# How an Antibody Fv Engages a Formiminotransferase N-terminal Subdomain Protein

## Sequences and site

The target is the formiminotransferase N-terminal subdomain domain-containing protein from Pentapetalae, possibly one domain of a longer chain. The binder is an antibody Fv with a heavy (VH) and a light (VL) chain.

Target: MLKLMLACCKVYISESRNKAALKSIEKAAKLFPDVPIVNKFEDDIYNRVGYTLVSTLSSSGFCSLKNASFAMVKVAFETIDLQEHCGTHPRLGVVDHICFHPLGTTSLNLVADTAKSLAFEVGSNLQDCSPDLSIWSSTSRGKVA

Starting design: VH: QVQLVQSGAEVKKPGSSVKVSCKASGGSIYGSIVSWVRQAPGQGLEWMGWILPMIRDTNYAQKFQGRVIITADESSNTAYMELNSLKSEDTAVYYCAKRIKRYVRRGGRSTVVYGEIWGQGTMVTVSS VL: DIVLTQTPLSLPVSLGDQASISCRSSQSLLDSNGNTYLHWYLQKPGQSPKLLIYKVSNRTSGVPDRFSGSGSGTDFTLKISRVEAEDLGVYFCSQYNSEFTVTFGAGTKLELK

This is the structural model for those sequences.
């Protein structure tokens, strides 16, 4: 009997117009072939793109999902700048938020631990780039950054 | 306190190649854009290209397309610029540079603050 | 390619003078998000270039407030309200466009009369 344990990560980028930056961010995710991007939602009104990444559970948990998300965040901070007066919608950061969801029988605690691990990595390695970034699991249990 | 330290001066013959290194300390270059700029004696600044090492994206100035190869090695935290088919006109000081971006939050708004770190430069002389 | 034209190429001054350096772009530098990636550098003799002003008007850390940048679209200006000896050197404007290419102006040498 084979159980398919999945999680997804939704990464929201505060940019929908800079196609070259978005291409670079997508390349960062593609460094992890076991973590495909399964959806890209463009919101031109808010100048935002939402990416959905999916991963299966491995012996190292959701480490690849976390690592793909981290790479996307890092490239986003390098390639995108915020505009102080862009639009009528306040911008919270280059990466607006990151949200992890369990799929199927995956435990919420495992997904929450993955989100906490990503938040620790971002805080440790991108300290000056992440003052407004929110990272949480599907239950909205906590915010990091 | 990121620092960029470049390899030493080189003297080259026309038609040969040069590979200049740029080693970073105090921070990783892997997720950062590293740019290469040259300056011929008594002349202005000339952008050659950049690399984003994590994704191996490169972008080269049109003038150098086909002659320049910019690479990076994560394990040594070093970027490289190779210029092929050297001519006497390629005699210049070659610089690497890394942008530093900081996002500073104020009252629910984020603003970007820029800085840059430059290597000390590498003199490359092309003569017969 | 975007061409940046600096004027003047040489600017002789006395200490305490106001100095003004122009940079004109062959096309607008305003991107679709309202950003303008026009930067100013100072290179002192024997030194690497240093970023002085970024995104038209923002001073980098440690740059005195006697330096100011302004402009929009194709026309940009760097002003020094009171020139000091440490301000002497060559000033370059640069741009970064939506195709992620960089160009520099030819430079303006700020020197004593």
């Amino acid at each position: 009997m084979l159980k398919l344990m999945l999680a997804c990560c939704k990464v929201y980028i505060s940019e929908s117009r800079n196609k070259a930056a978005l291409k670079s961010i997508e390349k960062a995710a593609k460094l992890f072939p076991d973590v495909p991007i399964v959806n890209k939602f463009e919101d031109d009104i808010y100048n935002r793109v939402g990416y959905t990444l999916v991963s299966t559970l491995s012996s190292s948990g959701f480490c690849s999902l976390k690592n793909a998300s981290f790479a996307m965040v890092k490239v986003a901070f390098e390639t995108i700048d915020l505009q102080e007066h862009c639009g009528t919608h306040p911008r919270l950061g280059v990466v607006d938020h990151i949200c992890f969801h369990p799929l199927g029988t995956t435990s919420l605690n495992l997904v929450a631990d993955t989100a906490k691990s990503l938040a620790f990595e971002v805080g440790s390695n991108l300290q000056d780039c992440s003052p407004d970034l929110s990272i949480w699991s599907s239950t909205s249990r906590g915010k990091v950054a | 306190q990121v620092q960029l330290v470049q390899s030493g001066a080189e003297v080259k013959k026309p038609g040969s190649s040069v590979k200049v290194s740029c080693k970073a300390s105090g921070g990783s270059i892997y997720g950062s854009i590293v740019s290469w700029v040259r300056q011929a004696p008594g002349q202005g600044l000339e952008w050659m290209g950049w690399i984003l090492p994590m994704i191996r994206d490169t972008n080269y100035a049109q003038k150098f397309q086909g002659r320049v190869i910019i690479t990076a090695d994560e394990s040594s935290n070093t970027a490289y610029m190779e210029l092929n088919s050297l001519k006497s006109e390629d005699t210049a000081v070659y610089y690497c540079a890394k942008r530093i971006k900081r996002y500073v939050r104020r009252g629910g708004r984020s603003t970007v603050v820029y800085g840059e770190i430059w290597g000390q430069g590498t003199m490359v002389t092309v003569s017969s | 390619d975007i061409v940046l034209t600096q004027t003047p190429l040489s600017l002789p001054v006395s200490l305490g003078d106001q100095a003004s350096i122009s940079c004109r772009s062959s096309q607008s530098l305003l991107d679709s998000n309202g950003n303008t990636y026009l930067h100013w550098y100072l290179q002192k003799p024997g030194q690497s270039p240093k970023l002085l002003i970024y995104k038209v008007s923002n001073r980098t850390s440690g740059v005195p407030d006697r330096f100011s940048g302004s402009g929009s679209g194709t026309d940009f200006t760097l002003k020094i309200s009171r020139v000091e000896a440490e301000d002497l050197g060559v000033y370059f404007c640069s741009q970064y466009n939506s195709e992620f290419t960089v160009t520099f102006g030819a430079g303006t040498k700020l020197e004593l009369k």

Numbering runs sequentially along each chain, not by an antibody scheme. Binder residues are marked VH or VL; unmarked residues belong to the target. All structures and binding outcomes here are computed predictions; none has been measured.

The site joins two helical stretches, A20–L31 and A71–T79, to loops at I80–H85, R91–V94 and C129–D132. It is rich in acids: E78, D81, E84, D128 and D132. In the starting design, H2 covers the helices, with VH I55 against S24, K27 and A28. H3 meets the acidic loops, where VH K101 forms a salt bridge with D81. The light chain reaches E15, R17 and N47 through VL N33.

Each variant modifies the incumbent, the best design so far, and its replacements are kept only if it outranks that design.

## The H3 loop and its H2 neighbor

The first variant carries VH Y103→H/T111→H/V112→T. VH Y103 bonds to the I80 backbone and lies against L82, V94, C129 and P131; VH T111 and VH V112 only graze E84 and D81. Predicted affinity rises, and all three replacements carry forward. VH H103 now bonds to the F77 backbone, VH H111 rests on E84, and VH T112 bonds to the L82 backbone. The added polar groups may suit this mixed surface, though the three effects cannot be separated.

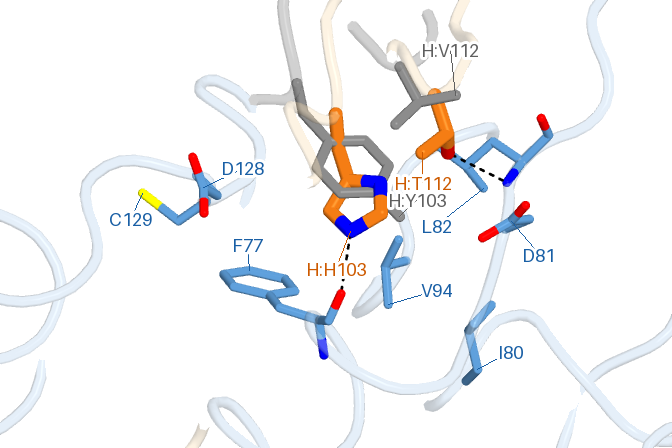
Close-up of VH Y103→H and V112→T near F77, D81, L82 and V94, with the old side chains gray, the new ones orange and the target's residues blue. These views use one predicted model apiece and draw its polar contacts as dashes; the text goes by what most predictions agree on, which may be fewer bonds.

The next variant combines VH L52→Y/G108→T with VL G34→L. VH L52 sits on V75, while the two glycines have no steady target contact. The calculation sees essentially no change, so the incumbent stands. VH Y52 reaches E78 as well as V75, and the VL L34 backbone bonds to Q83, but VL N33 loses its bond to R17. These gains and losses may offset one another.

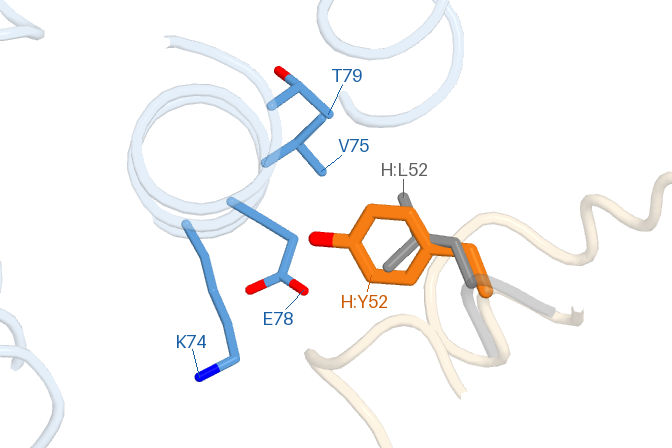
Close-up of VH L52→Y with K74, V75, E78 and T79.

Another variant brings VH I100→L/H103→F and VL Y37→W. VH I100 grazes D128, VH H103 bonds to the F77 backbone and touches F77 and V94, and VL Y37 lies against D81. The variant is disfavored by the calculation and is dropped. VH F103 keeps the F77 and V94 contacts but not the hydrogen bond, which a phenylalanine side chain cannot make; that loss may contribute. VL W37 still covers D81.

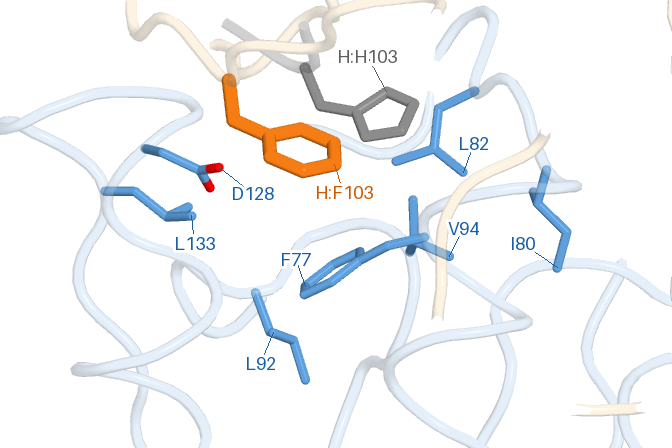
Close-up of VH H103→F with F77, I80, L82 and V94.

## Around E78, D81 and the H3 base

This variant holds VH I33→V/R105→K/Y114→M. The VH I33 backbone bonds to E78 and its side chain covers the same residue; VH R105 rests on D132; VH Y114 bonds to D81 and lies against it. Predicted affinity falls sharply, leaving the incumbent in place. VH V33 keeps its contacts and VH K105 forms a salt bridge with D132, but VH M114 has no steady contact. Losing a polar aromatic partner for D81 is a plausible cause.

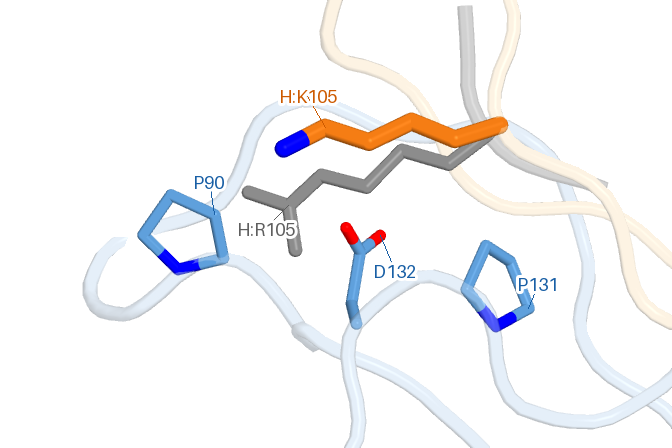
Close-up of VH R105→K with P90, P131 and D132.

VH G31→L/S110→T and VL Y37→M come next. VH G31 lightly touches K74 and E78, VH S110 lies against L82, and VL Y37 covers D81. This is expected to be a weaker binder, and nothing is kept. VH L31 rests on K74, VH T110 bonds to the L92 backbone, and VL M37 stays on D81, yet VL K55 loses its salt bridge with D81. That lost charge pairing may matter.

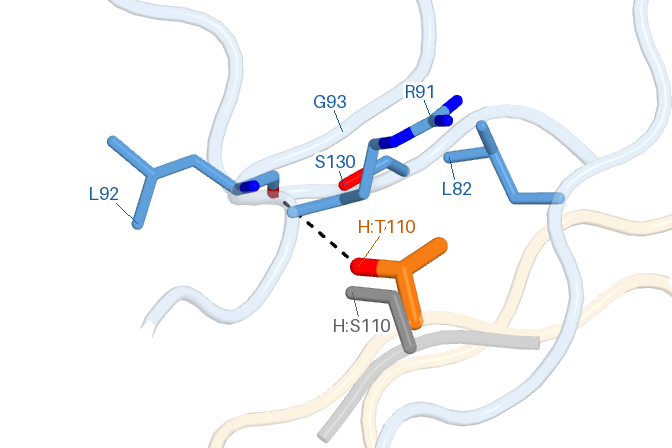
Close-up of VH S110→T with L82, R91, L92 and S130.

A further variant has VH R99→K/I100→F and VL S32→T. All three old residues make only slight contact, with E78, D128 and R17 respectively. The calculation strongly disfavors it, and the incumbent is unchanged. VH K99 and VL T32 touch the target much as before, while VH F100 has no steady contact. Elsewhere, VL Y37 even gains a hydrogen bond to D81, so the contacts do not explain the drop.

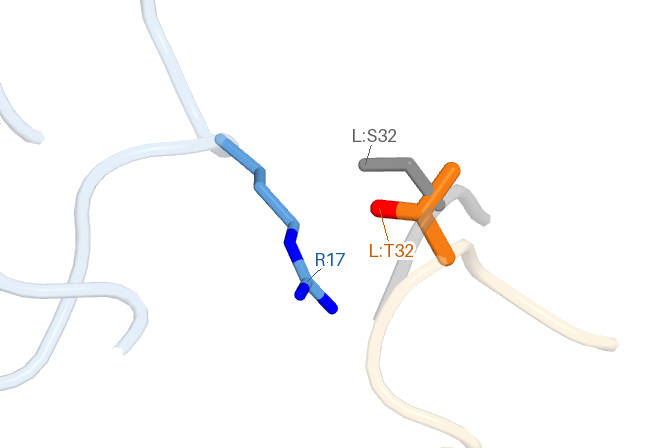
Close-up of VL S32→T with R17.

VH L52→I/R99→M/S110→K follows. VH L52 sits on V75, VH R99 skims E78, and VH S110 lies against L82. Predicted affinity drops by a large margin, and the replacements are discarded. The model gives no reliable placement for this complex, so there are no new contacts to interpret and no replacement can be singled out.

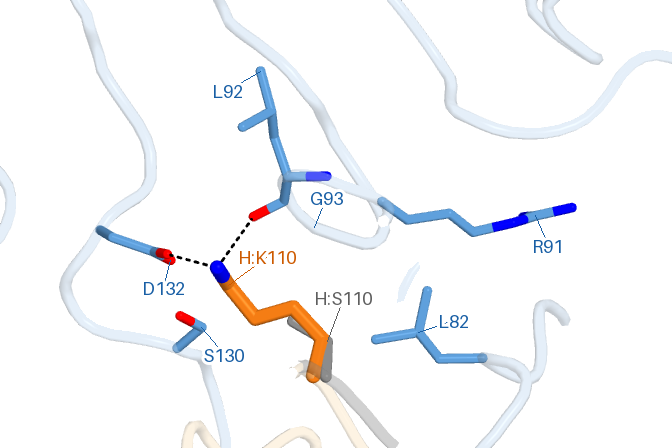
Close-up of VH S110→K with L82, R91, L92 and D132.

Here the replacements are VH I33→R/H111→Y and VL N33→A. VH I33 covers E78, VH H111 rests on E84, and VL N33 bonds to E15, R17 and N47. The result is a weaker binder by prediction, so the incumbent remains. VH R33 adds a salt bridge with E78, but VH Y111 merely skims L82, and VL A33 keeps only a backbone bond to Q83. Alanine's lack of a polar side chain probably costs the L1 contacts.

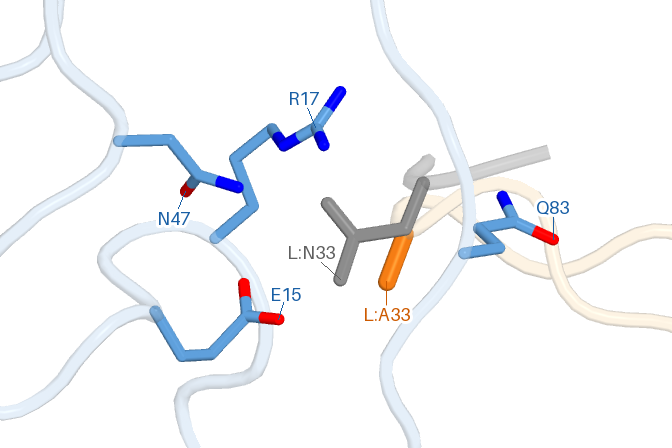
Close-up of VL N33→A with E15, R17, N47 and Q83.

## From the acidic loops to the helices

The replacements now are VH K101→H/H111→A and VL E99→Y. VH K101 bonds to the E78 backbone and forms a salt bridge with D81; VH H111 rests on E84; VL E99 lies against A20. The calculation ranks the variant lower, and it is set aside. VH H101 only grazes F77, E78 and C129, VH A111 has no steady contact, and VL Y99 covers A20 and T79. Weaker charge pairing with D81 is the likeliest loss.

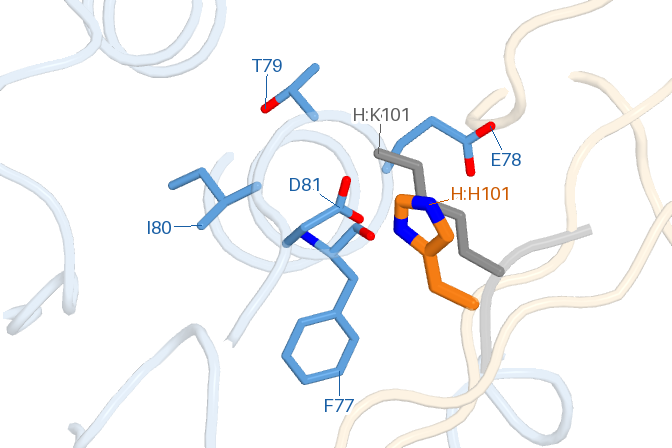
Close-up of VH K101→H with F77, E78, I80 and D81.

VH M54→I/H103→Y/S110→N is tested next. VH M54 covers A71 and K74, VH H103 contacts F77 and V94, and VH S110 lies against L82. Predicted affinity falls, so the incumbent holds. VH I54 keeps its contacts, VH Y103 adds C129 and P131, and VH N110 bonds to D132 and the L92 backbone. Only VH T112's bond to the L82 backbone disappears; the contacts give no clear reason for the fall.

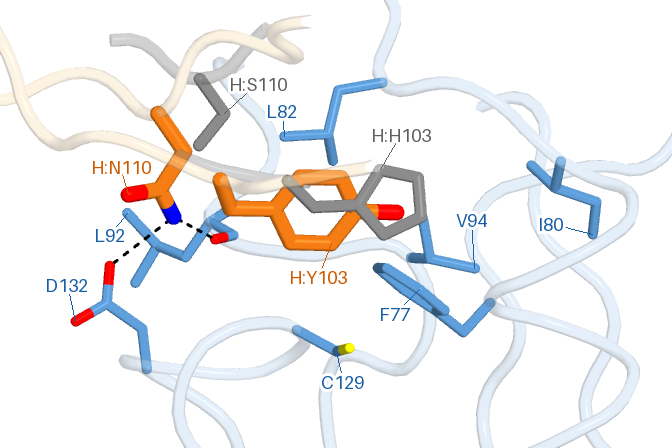
Close-up of VH H103→Y and S110→N with F77, L82, C129 and D132.

Another variant pairs VH S32→N/Y114→H with VL S98→Q. VH S32 grazes E78, VH Y114 bonds to D81 and lies against it, and VL S98 touches A20 slightly. Predicted binding is practically level, which is not enough to displace the incumbent. VH N32 gains a hydrogen bond to E78, VH H114 preserves both D81 contacts, and VL Q98 stays in light contact. Histidine, also polar and aromatic, may stand in for tyrosine here.

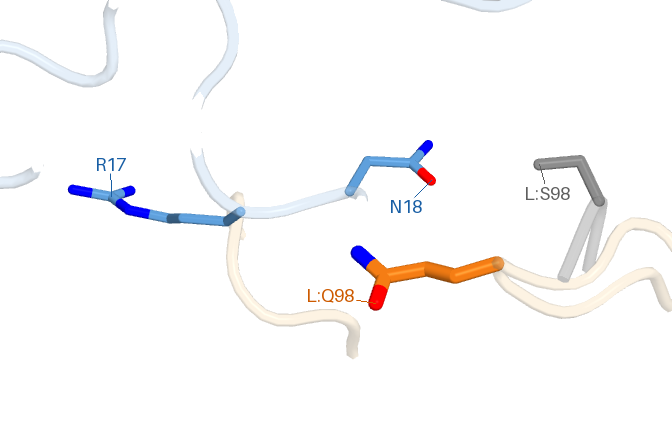
Close-up of VL S98→Q with R17 and N18, the old binder laid onto the new pose.

VH I33→L/I55→L/Y114→D alters three contact residues. VH I33 covers E78, VH I55 lies on S24, K27 and A28, and VH Y114 bonds to D81. The design is expected to be a weaker binder and goes no further. VH L33 holds its contacts and VH L55 extends to L31 and V75, but VH D114 places a negative charge near D81. Repulsion between like charges is a reasonable suspect.

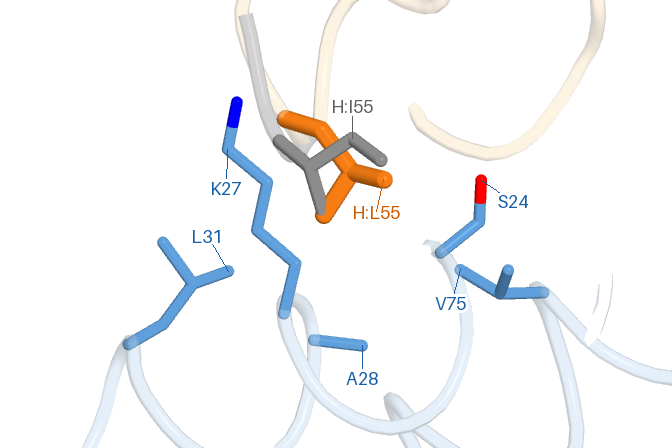
Close-up of VH I55→L with S24, K27, L31 and V75.

## H1 and H3 between K74 and D128

VH G31→S/R102→K/S110→P is the next set. VH G31 lightly touches K74 and E78, VH R102 skims D128, and VH S110 lies against L82. The calculation favors this variant, which becomes the incumbent with all three replacements. VH S31 now rests on K74, VH P110 keeps L82, and VH K102 still skims D128; VL Y37 gains a hydrogen bond to D81. Those small gains may help, but the contacts do not show which replacement matters.

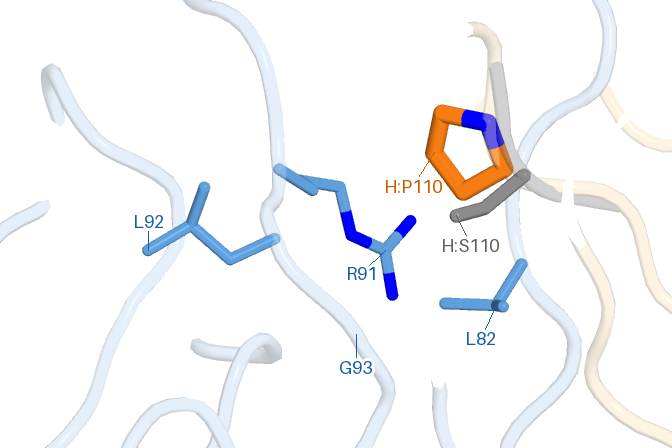
Close-up of VH S110→P with L82, R91, L92 and G93.

VH S31→G/K102→R/H103→Y restores three starting residues. VH S31 rests on K74, VH K102 skims D128, and VH H103 bonds to the F77 backbone while touching F77, L82, V94 and C129. Predicted affinity falls, and the incumbent keeps its place. VH R102 forms a salt bridge with D128 and VH Y103 bonds to the F77 and I80 backbones. However, VH R105 loses its bond to the L92 backbone and VH T112 its contacts with D81 and L82, which may outweigh those gains.

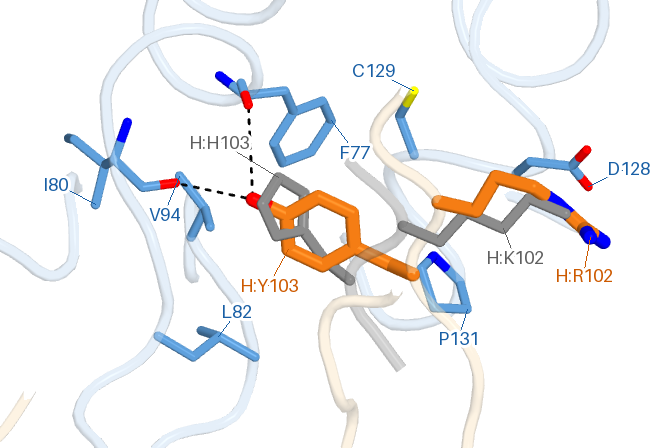
Close-up of VH K102→R and H103→Y with F77, I80, V94 and D128.

## H2, K101 and the light chain

This variant has VH M54→L/V104→I and VL S32→G. VH M54 covers L31, A71 and K74, while VH V104 and VL S32 graze P131 and R17. The calculation finds no meaningful difference, and the incumbent stays. Every contact is retained, consistent with leucine and methionine being similarly sized, nonpolar side chains.

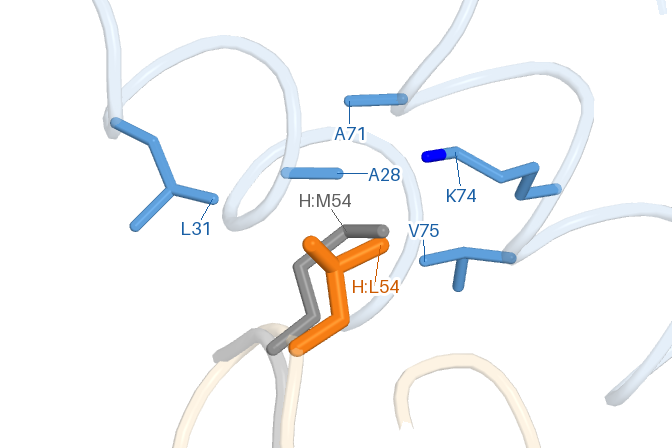
Close-up of VH M54→L with L31, A71, K74 and V75.

VH K101→D and VL N33→Q/K55→R are made together. VH K101 bonds to the E78 backbone and pairs with D81; VL N33 bonds to E15, R17 and N47; VL K55 only skims D81 and L82. Predicted affinity collapses, and the incumbent stands. No trustworthy pose emerges, so new contacts cannot be described. Reversing the charge of VH K101 beside D81 could well contribute, but the replacements are not separated.

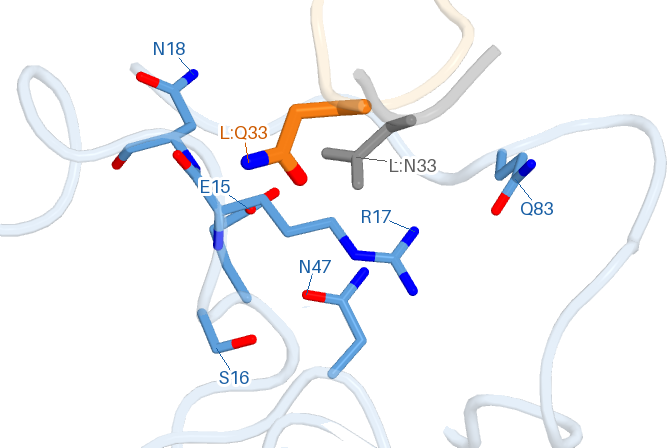
Close-up of VL N33→Q with E15, R17, N47 and Q83, the variant laid onto the earlier design's pose.

## The best design

The overall best is the incumbent carrying VH G31→S/R102→K/Y103→H/S110→P/T111→H/V112→T relative to the start. It is predicted to bind far more strongly than the starting design, with moderate confidence in its interface.

Final design: VH: QVQLVQSGAEVKKPGSSVKVSCKASGGSIYSSIVSWVRQAPGQGLEWMGWILPMIRDTNYAQKFQGRVIITADESSNTAYMELNSLKSEDTAVYYCAKRIKKHVRRGGRPHTVYGEIWGQGTMVTVSS VL: DIVLTQTPLSLPVSLGDQASISCRSSQSLLDSNGNTYLHWYLQKPGQSPKLLIYKVSNRTSGVPDRFSGSGSGTDFTLKISRVEAEDLGVYFCSQYNSEFTVTFGAGTKLELK

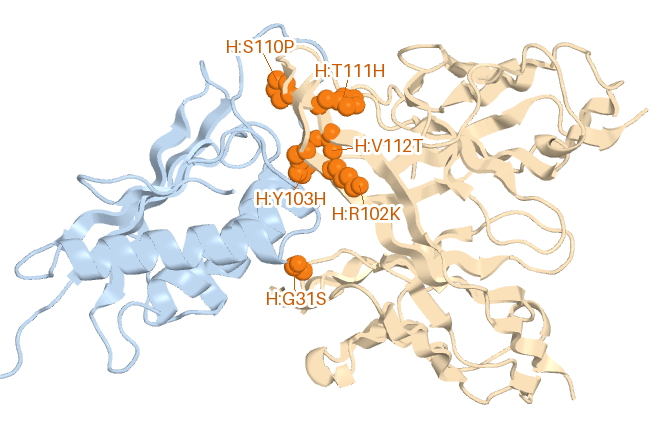
The whole final complex, with the target pale blue, the binder pale orange and the side chains that differ from the start shown as orange spheres.

## What this target wants from a binder

The predictions favor a binder that matches the acidic loops with positive and polar groups and covers the helices with nonpolar ones. Because every variant changes three positions at once, these lessons are tendencies, not proven single-residue effects.

At VH 101, keep lysine: it pairs with D81, and both histidine and aspartate appear in weaker predicted designs. At VH 103, histidine is favored over phenylalanine and tyrosine, even though tyrosine makes more extensive contacts. At VH 114, a polar aromatic residue suits D81; tyrosine and histidine hold up, while methionine and aspartate accompany losses. On the light chain, keep asparagine at VL 33 for E15, R17 and N47, and tyrosine at VL 37 beside D81.

Over the helices, VH 54 accepts methionine or leucine, and isoleucine at VH 55 serves well. Isoleucine at VH 33 is the safest choice, since valine, arginine and leucine all occur in weaker variants. At VH 110, proline appears in the best design, whereas threonine, lysine and asparagine come with losses.

Avoid negative charge near D81, and avoid giving up the polar side chain at VL 33. Extra contacts alone are a poor guide: several variants gain hydrogen bonds or salt bridges and are still predicted to bind less well.